The target was a DUF2577 domain-containing protein from unclassified Lachnospiraceae, and the sequence used may be only one domain of it. Its binding site spanned a helix near the N terminus and the strands and loops beside it.

Target sequence: MKKKILDLMKTEFLKNLSLADLELLEGEEGEIKKRDANGIETGDIEHFAKILVEVKKGNGALSRLQIPVKIPNGKLKFKSEEIENGTQSYLVYFKDLEISFIDSKGNAYFRAKDYEIEEDKNDDFK

Starting minibinder, 64 residues: NDLEEFFRFLKMFVKWAKEQKKRTGSDDFLEFIFNMLEEVSEYFDEDERKKIYKYLDELIRLLQ

The two are predicted to dock like this:
Amino acid sequence: MKKKILDLMKTEFLKNLSLADLELLEGEEGEIKKRDANGIETGDIEHFAKILVEVKKGNGALSRLQIPVKIPNGKLKFKSEEIENGTQSYLVYFKDLEISFIDSKGNAYFRAKDYEIEEDKNDDFK
Amino acid sequence: NDLEEFFRFLKMFVKWAKEQKKRTGSDDFLEFIFNMLEEVSEYFDEDERKKIYKYLDELIRLLQ
Repeated sequence: MKKKILDLMKTEFLKNLSLADLELLEGEEGEIKKRDANGIETGDIEHFAKILVEVKKGNGALSRLQIPVKIPNGKLKFKSEEIENGTQSYLVYFKDLEISFIDSKGNAYFRAKDYEIEEDKNDDFK
Repeated sequence: NDLEEFFRFLKMFVKWAKEQKKRTGSDDFLEFIFNMLEEVSEYFDEDERKKIYKYLDELIRLLQ
């Protein structure tokens, strides 16, 4: 019974998040060296992108929440310098965004299959 | 443990409410959490409600 209530709360949160405008804050690429069943490096490398987005101001109760999202096998589709220097602003659209795991400390690990960006033309002033 | 997953979810929400308060001065997300909890609280028995409110009291101290 409590599982159904938890699922309703998760659904409501993700619904509100999907309706919000998400602004790109930063990103990085990373690598994990794959190991075989014996813990020995195989020579294979798993690449991933990790991007941080913020719910834009004016998007209701979720406004200004910051959500880190991991994209397995992903790459950055922007230059980090442009974001850090404020010369570009992007909106982010995720493909198959989900909450992968919530640990005992309350950290949520979001994951998406892919993402797309669009220049944020409504960001006239910083 | 169904309550354990529920409390992990609550902890996540409260951490975000703290961050939103710090960034904006607003309690909008904290208020969202309490409104949602009020709507679902009737589905818990009396002992479960006491545990939830005790945990929320501890979490509110973390927002200070």

The binder's first helix lay across target Leu6, Met9, Phe13 and Leu65 and along the stretch from Ile102 to Phe110, while its second helix met the target's helix and Ala61 loop. All structures and binding outcomes here were computed, with nothing measured experimentally. Each variant was made from the incumbent, the best design up to that point, and mutations always refer to the binder.

## Variant 1: position 26

The predicted effect of Ser26 to Asp was weaker binding. Neither side chain made steady contact with the target from this spot in the loop after helix 1, so the contacts did not explain the loss. The starting design remained the incumbent.

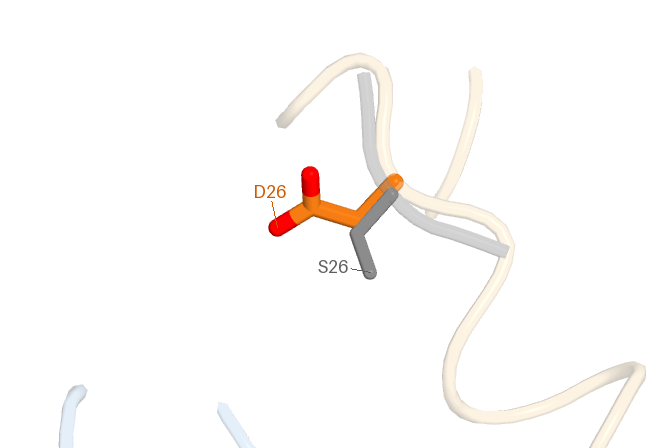
Ser26 to Asp, with the old side chain gray and the new one orange; target residues, blue in close-ups, were too distant to draw. Here and below, any dashes link polar atoms that lie close in one sampled model; the text counts only contacts that most of the models share.

## Variant 2: positions 15, 37 and 40

With Lys15 to Glu, Leu37 to Tyr and Val40 to Leu, the binder was predicted to bind far worse. Lys15 had hydrogen-bonded to target Asn107 and the Lys105 backbone. On helix 2, Val40 had rested against target Ile5 and Met9, and Leu37 had grazed Met9. The variant could not be placed reliably on the target, and the charge reversal could not be separated from the added bulk. It was discarded.

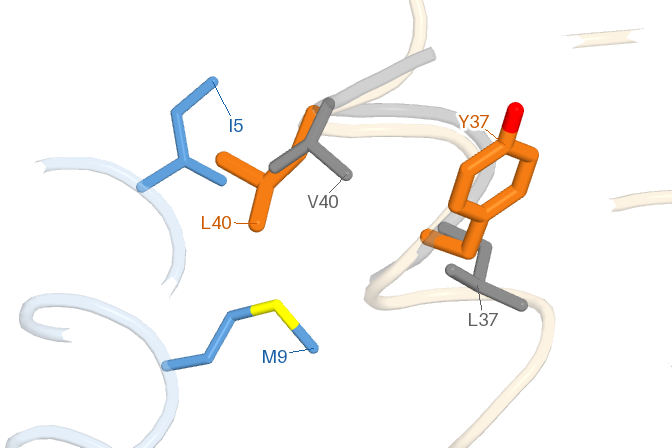
Val40 to Leu and Leu37 to Tyr, with target Ile5 and Met9.

## Variant 3: positions 9, 12 and 37

The binder bearing Phe9 to Val, Met12 to Arg and Leu37 to Val was expected to engage the target less tightly than the incumbent. Phe9 had contacted target Leu6, Met9, Lys10 and Ile102, and Met12 had covered target Ile102, Gly106 and Ala108. No dependable binding mode emerged, perhaps because a large ring was lost while a charge entered a nonpolar patch. None of the mutations was kept.

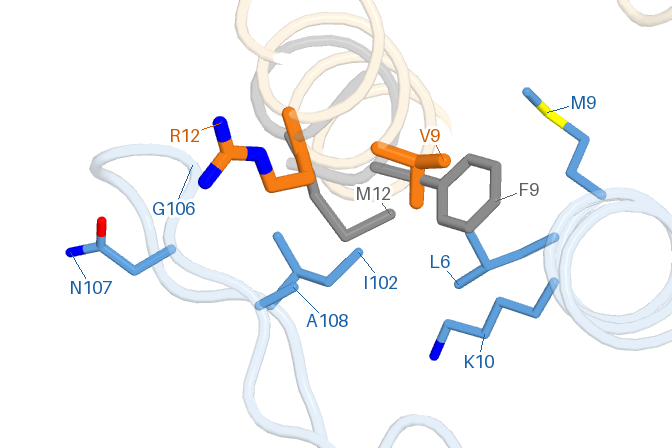
Phe9 to Val and Met12 to Arg, with target Leu6, Met9, Ile102 and Ala108.

## Variant 4: position 20

Carrying Gln20 to Thr, the modelled complex appeared more stable than the incumbent's. Gln20, on helix 1, had hydrogen-bonded to the backbone of target Ala61 and Ser63, whereas threonine sat against target Leu65. Binder Arg23 gained a backbone hydrogen bond to target Arg64 and binder Met36 reached target Phe13, although Trp16 and Phe29 of the binder lost some packing. A compact side chain with a methyl group may have suited the leucine better than a flexible amide did. This became the incumbent.

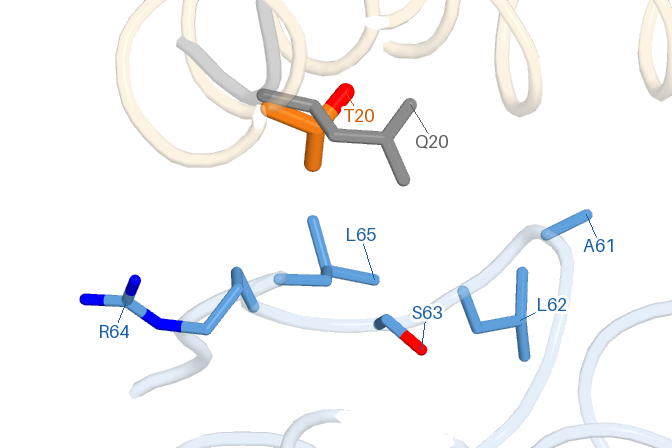
Gln20 to Thr, with target Ala61 through Leu65.

## Variant 5: position 29

With Phe29 to Val, the binder underperformed the incumbent in predicted binding. The ring, on helix 2, had leaned on target Leu62, but valine only brushed target Ala61. The contact between binder Thr20 and target Leu65 also disappeared, as did hydrogen bonds from binder Lys15 and Arg23, suggesting that the ring helped seat helix 1. Phenylalanine stayed.

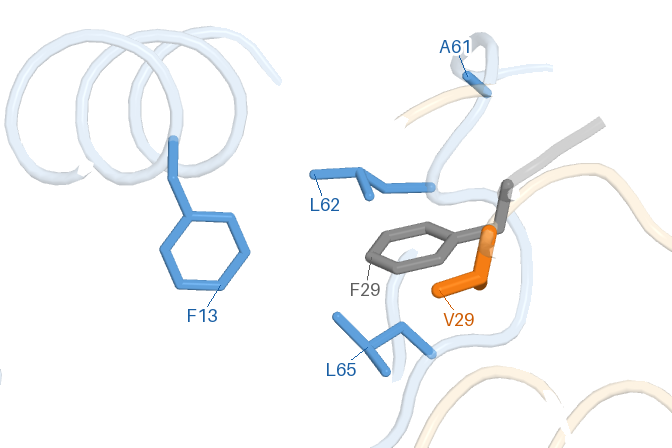
Phe29 to Val, with target Phe13, Ala61, Leu62 and Leu65.

## Variant 6: position 29

The expected effect of Phe29 to Ala was much weaker binding. Alanine also fell short of target Leu62, and binder Arg23 lost packing and a backbone hydrogen bond with target Arg64. New contacts from binder Trp16 and Thr20 apparently did not compensate. The decline from phenylalanine through valine to alanine suggested a need for nonpolar volume, and the incumbent stood.

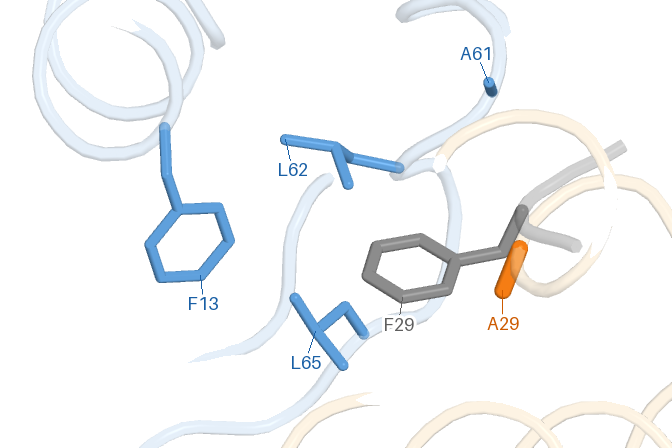
Phe29 to Ala, with target Phe13, Ala61, Leu62 and Leu65.

## Variant 7: positions 6, 16 and 23

Once Phe6 to Leu, Trp16 to Gly and Arg23 to Ser were made, the binder was predicted to bind far worse. Trp16 had lain among target Phe13, Leu65, Ala108 and Phe110, of which glycine scarcely reached Leu65. Serine lost the hydrogen bonds to target Arg64, while leucine still met target Met9. Replacing a large ring with helix-weakening glycine was a plausible cause, though it was not tested alone. The variant was dropped.

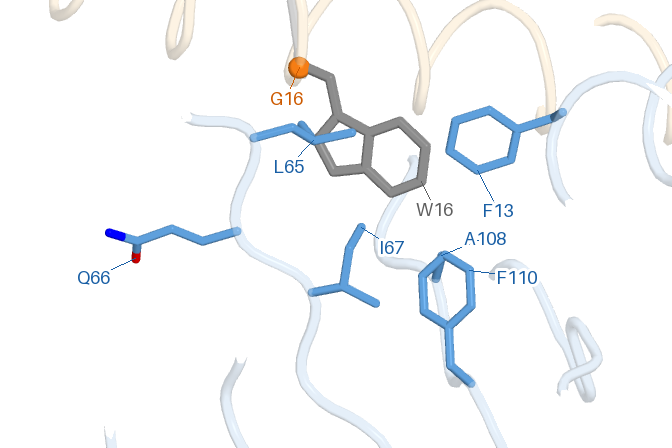
Trp16 to Gly, with target Phe13, Leu65, Ala108 and Phe110.

## Variant 8: position 44

The binder bearing Phe44 to Trp was expected to engage the target about as tightly as the incumbent. From the loop after helix 2, phenylalanine had touched target Met1 and Ile5, and tryptophan kept only Ile5. The larger ring seemed tolerated but offered no advantage and was not adopted.

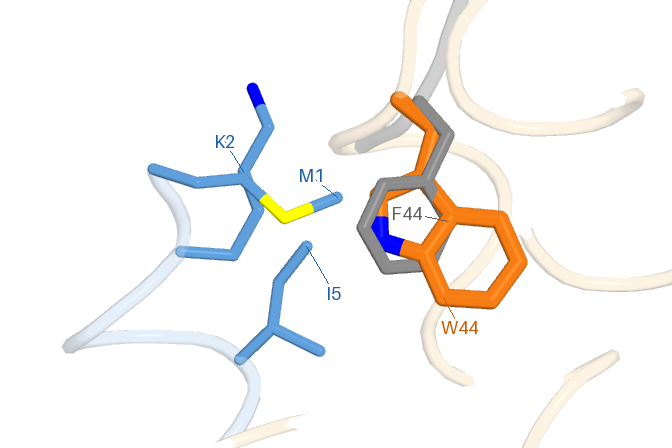
Phe44 to Trp, with target Met1, Lys2 and Ile5.

## Variant 9: positions 15, 37 and 52

Carrying Lys15 to Met, Leu37 to Lys and Ile52 to Leu, the modelled complex appeared far less stable than the incumbent's. Its geometry was too uncertain to assign contacts. Methionine lacked the amine with which Lys15 could bond to the target's Lys105 loop, and lysine brought charge where Leu37 had met target Met9. Ile52, on helix 3, had touched target Met1. Any of the changes could have contributed, and all were discarded.

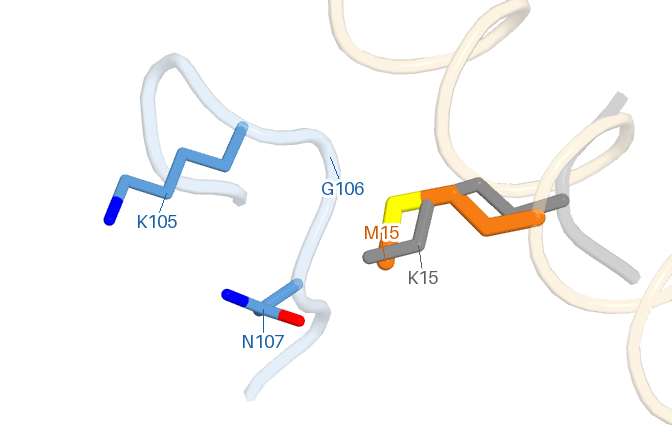
Lys15 to Met, with target Lys105, Gly106 and Asn107.

## Variant 10: position 15

With Lys15 to Glu alone, the binder fell far below the incumbent in predicted binding. Glutamate kept none of lysine's contacts with target Lys105, Gly106 and Asn107, and binder Arg8 lost its hydrogen bond to the target Ile102 backbone. A carboxylate cannot donate a hydrogen bond to a backbone carbonyl, which probably made it a poor partner for this loop. The mutation was rejected, and it may have accounted for much of the loss in variant 2.

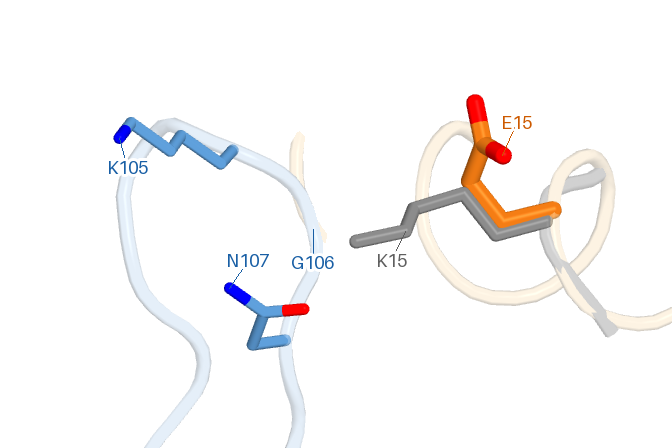
Lys15 to Glu, with target Lys105, Gly106 and Asn107.

## Variant 11: positions 3, 13 and 37

The computed effect of Leu3 to Met, Phe13 to Val and Leu37 to Tyr was weaker binding. The binder's Phe13 had rested on the target's own Phe13, a contact that valine lost. Position 3 gave up its packing against target Met1, and tyrosine only skimmed target Met9. With nonpolar contact thinning at all three positions, no single cause stood out, and the incumbent was unchanged.

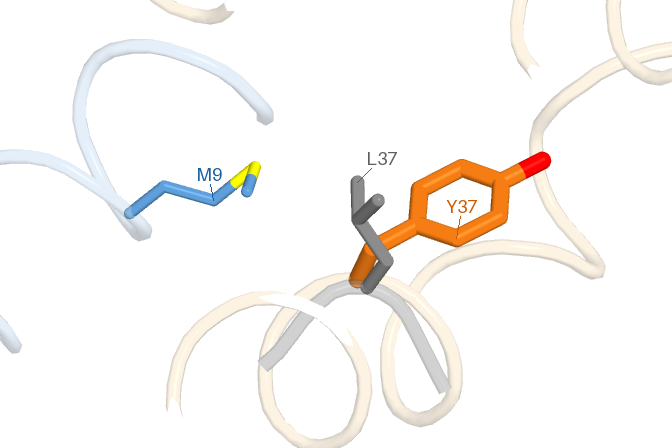
Leu37 to Tyr, with target Met9.

## Variant 12: positions 6, 9 and 24

Given Phe6 to Met, Phe9 to Trp and Thr24 to Gln, the binder was predicted to bind worse. Tryptophan reached target Phe13 and Ile99 but lost Met9, methionine exchanged target Met1 for Leu6, and glutamine stayed against target Arg64. Binder Asp28 and Met36 lost contacts while Phe32 and Tyr43 gained some. This reshuffling gave no clear reason for the decline, and the variant was set aside.

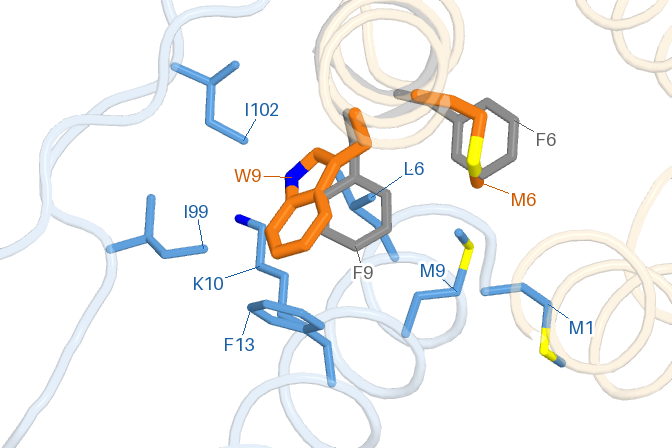
Phe9 to Trp and Phe6 to Met, with target Leu6, Met9, Phe13, Ile99 and Ile102.

## Variant 13: positions 2, 6 and 62

The binder bearing Asp2 to Glu, Phe6 to Val and Leu62 to Gln was expected to engage the target more tightly than the incumbent. Phe6 had touched target Met1 and Met9, whereas valine nestled among Ile5, Leu6 and Met9. Binder Leu10 gained target Met9, binder Phe32 gained target Phe13, and binder Val40 moved from target Ile5 to Leu8. Neither Glu2 nor Gln62 made steady contact. The smaller valine may have let the helices fit more closely, but its effect was not isolated. All three mutations were carried forward.

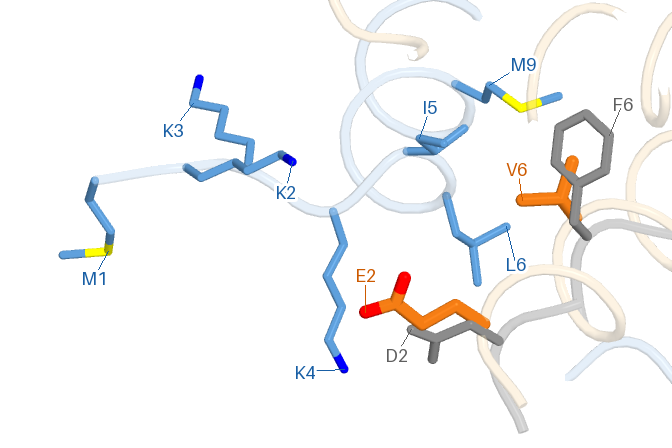
Phe6 to Val and Asp2 to Glu, with target Met1 through Leu6 and Met9.

## Variant 14: positions 5, 8 and 10

Carrying Glu5 to Leu, Arg8 to Met and Leu10 to Arg, the modelled complex appeared much less stable than the incumbent's. Arg8 had run along target Ile102 to Ser104 and hydrogen-bonded to the Ile102 backbone, while Glu5 and Leu10 had met target Leu6 and Met9, respectively. No trustworthy arrangement was found for the variant, possibly because it lost that hydrogen bond or placed a charge beside target Met9. It was not kept.

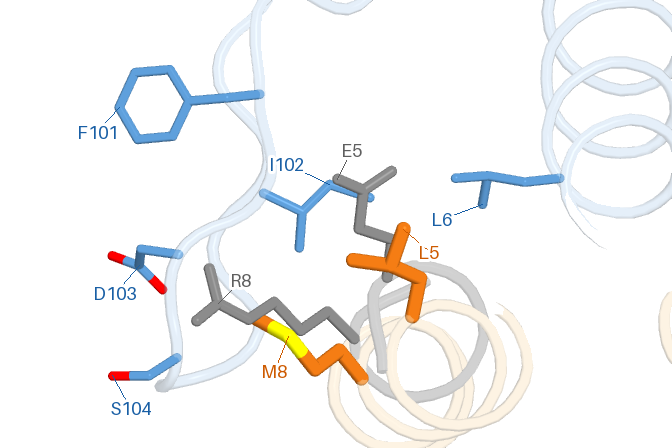
Arg8 to Met and Glu5 to Leu, with target Leu6 and Phe101 through Ser104.

## Variant 15: positions 15, 44 and 48

With Lys15 to Asn, Phe44 to Met and Glu48 to Val, the binder outperformed the incumbent in predicted binding. Asparagine, whose amide is a donor, preserved the hydrogen bond to the target Lys105 backbone but gave up Gly106 and Asn107. Methionine stayed against target Ile5, which valine on helix 3 touched more lightly than glutamate had. No new contact explained the gain. The variant became the incumbent.

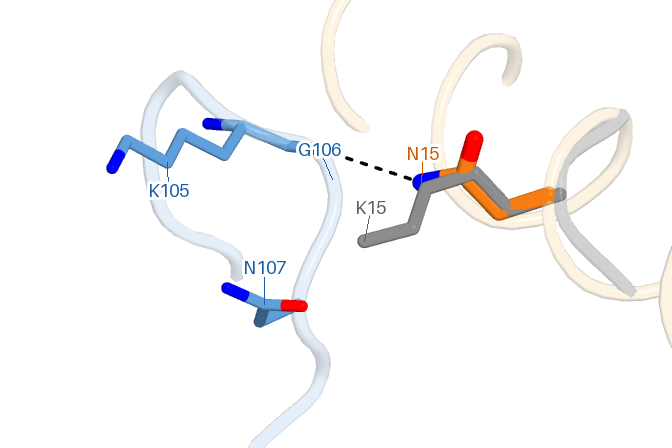
Lys15 to Asn, with target Lys105, Gly106 and Asn107.

## Variant 16: position 26

The predicted effect of Ser26 to Asp on this incumbent was much weaker binding. The position again made no steady contact, but nearby binder Arg23 formed a salt bridge with target Glu54 and lost packing and a backbone hydrogen bond with target Arg64. Binder Thr20 also left target Leu65. Aspartate may have disturbed the loop and the end of helix 1, so serine stayed.

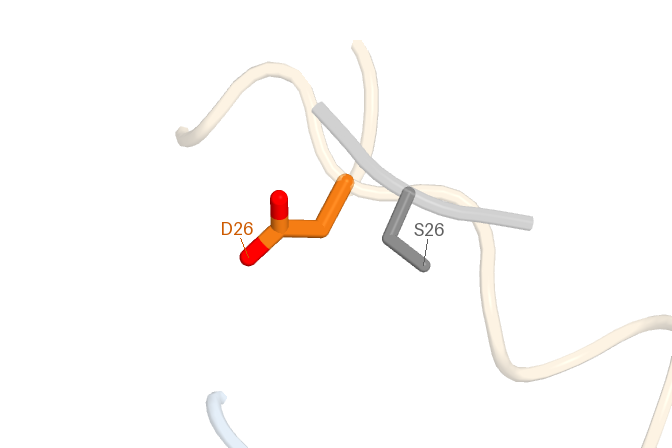
Ser26 to Asp, with no target residue near enough to draw.

## The resulting design

Variant 15 was the best overall, with far better predicted binding than the start. It combined Gln20 to Thr from variant 4, the three mutations of variant 13 and its own three, and its interface was modelled with confidence.

Final sequence: NELEEVFRFLKMFVNWAKETKKRTGSDDFLEFIFNMLEEVSEYMDEDVRKKIYKYLDELIRQLQ

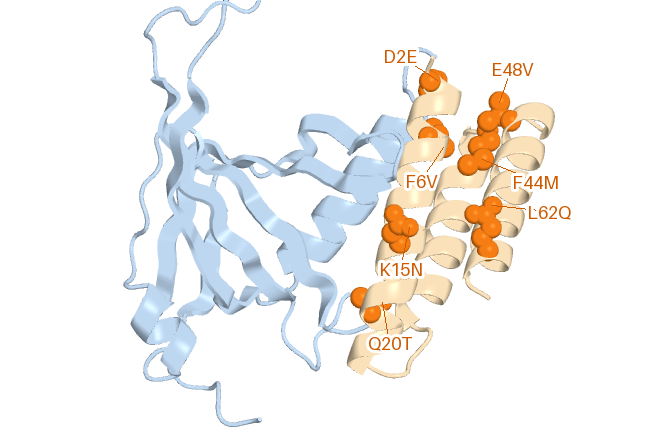
The final complex, with the target pale blue, the binder pale orange and side chains that differ from the start as orange spheres.

## What the target wanted

The predictions favored a nonpolar face on binder helix 1, with aromatic rings at 9, 13 and 16 and methionine at 12, covering target Met9, Phe13, Leu65, Ile102 and Ala108. Those positions were changed only in combinations. Single mutations gave firmer support for a large hydrophobic residue at 29, against target Leu62, and for threonine at 20, against target Leu65. Valine fitted at binder position 6, and position 44 accepted several nonpolar side chains.

Around this core, the predictions favored hydrogen-bond donors facing the target's backbone: binder Arg8, Lys11, Arg23 and lysine or asparagine at 15. They disfavored glutamate at 15, small residues at 29 and aspartate at 26, even though that loop position made no steady contact. Less certainly, they also disfavored shrinking the helix 1 rings at 9, 13 and 16 or placing positive charges at 10, 12 or 37.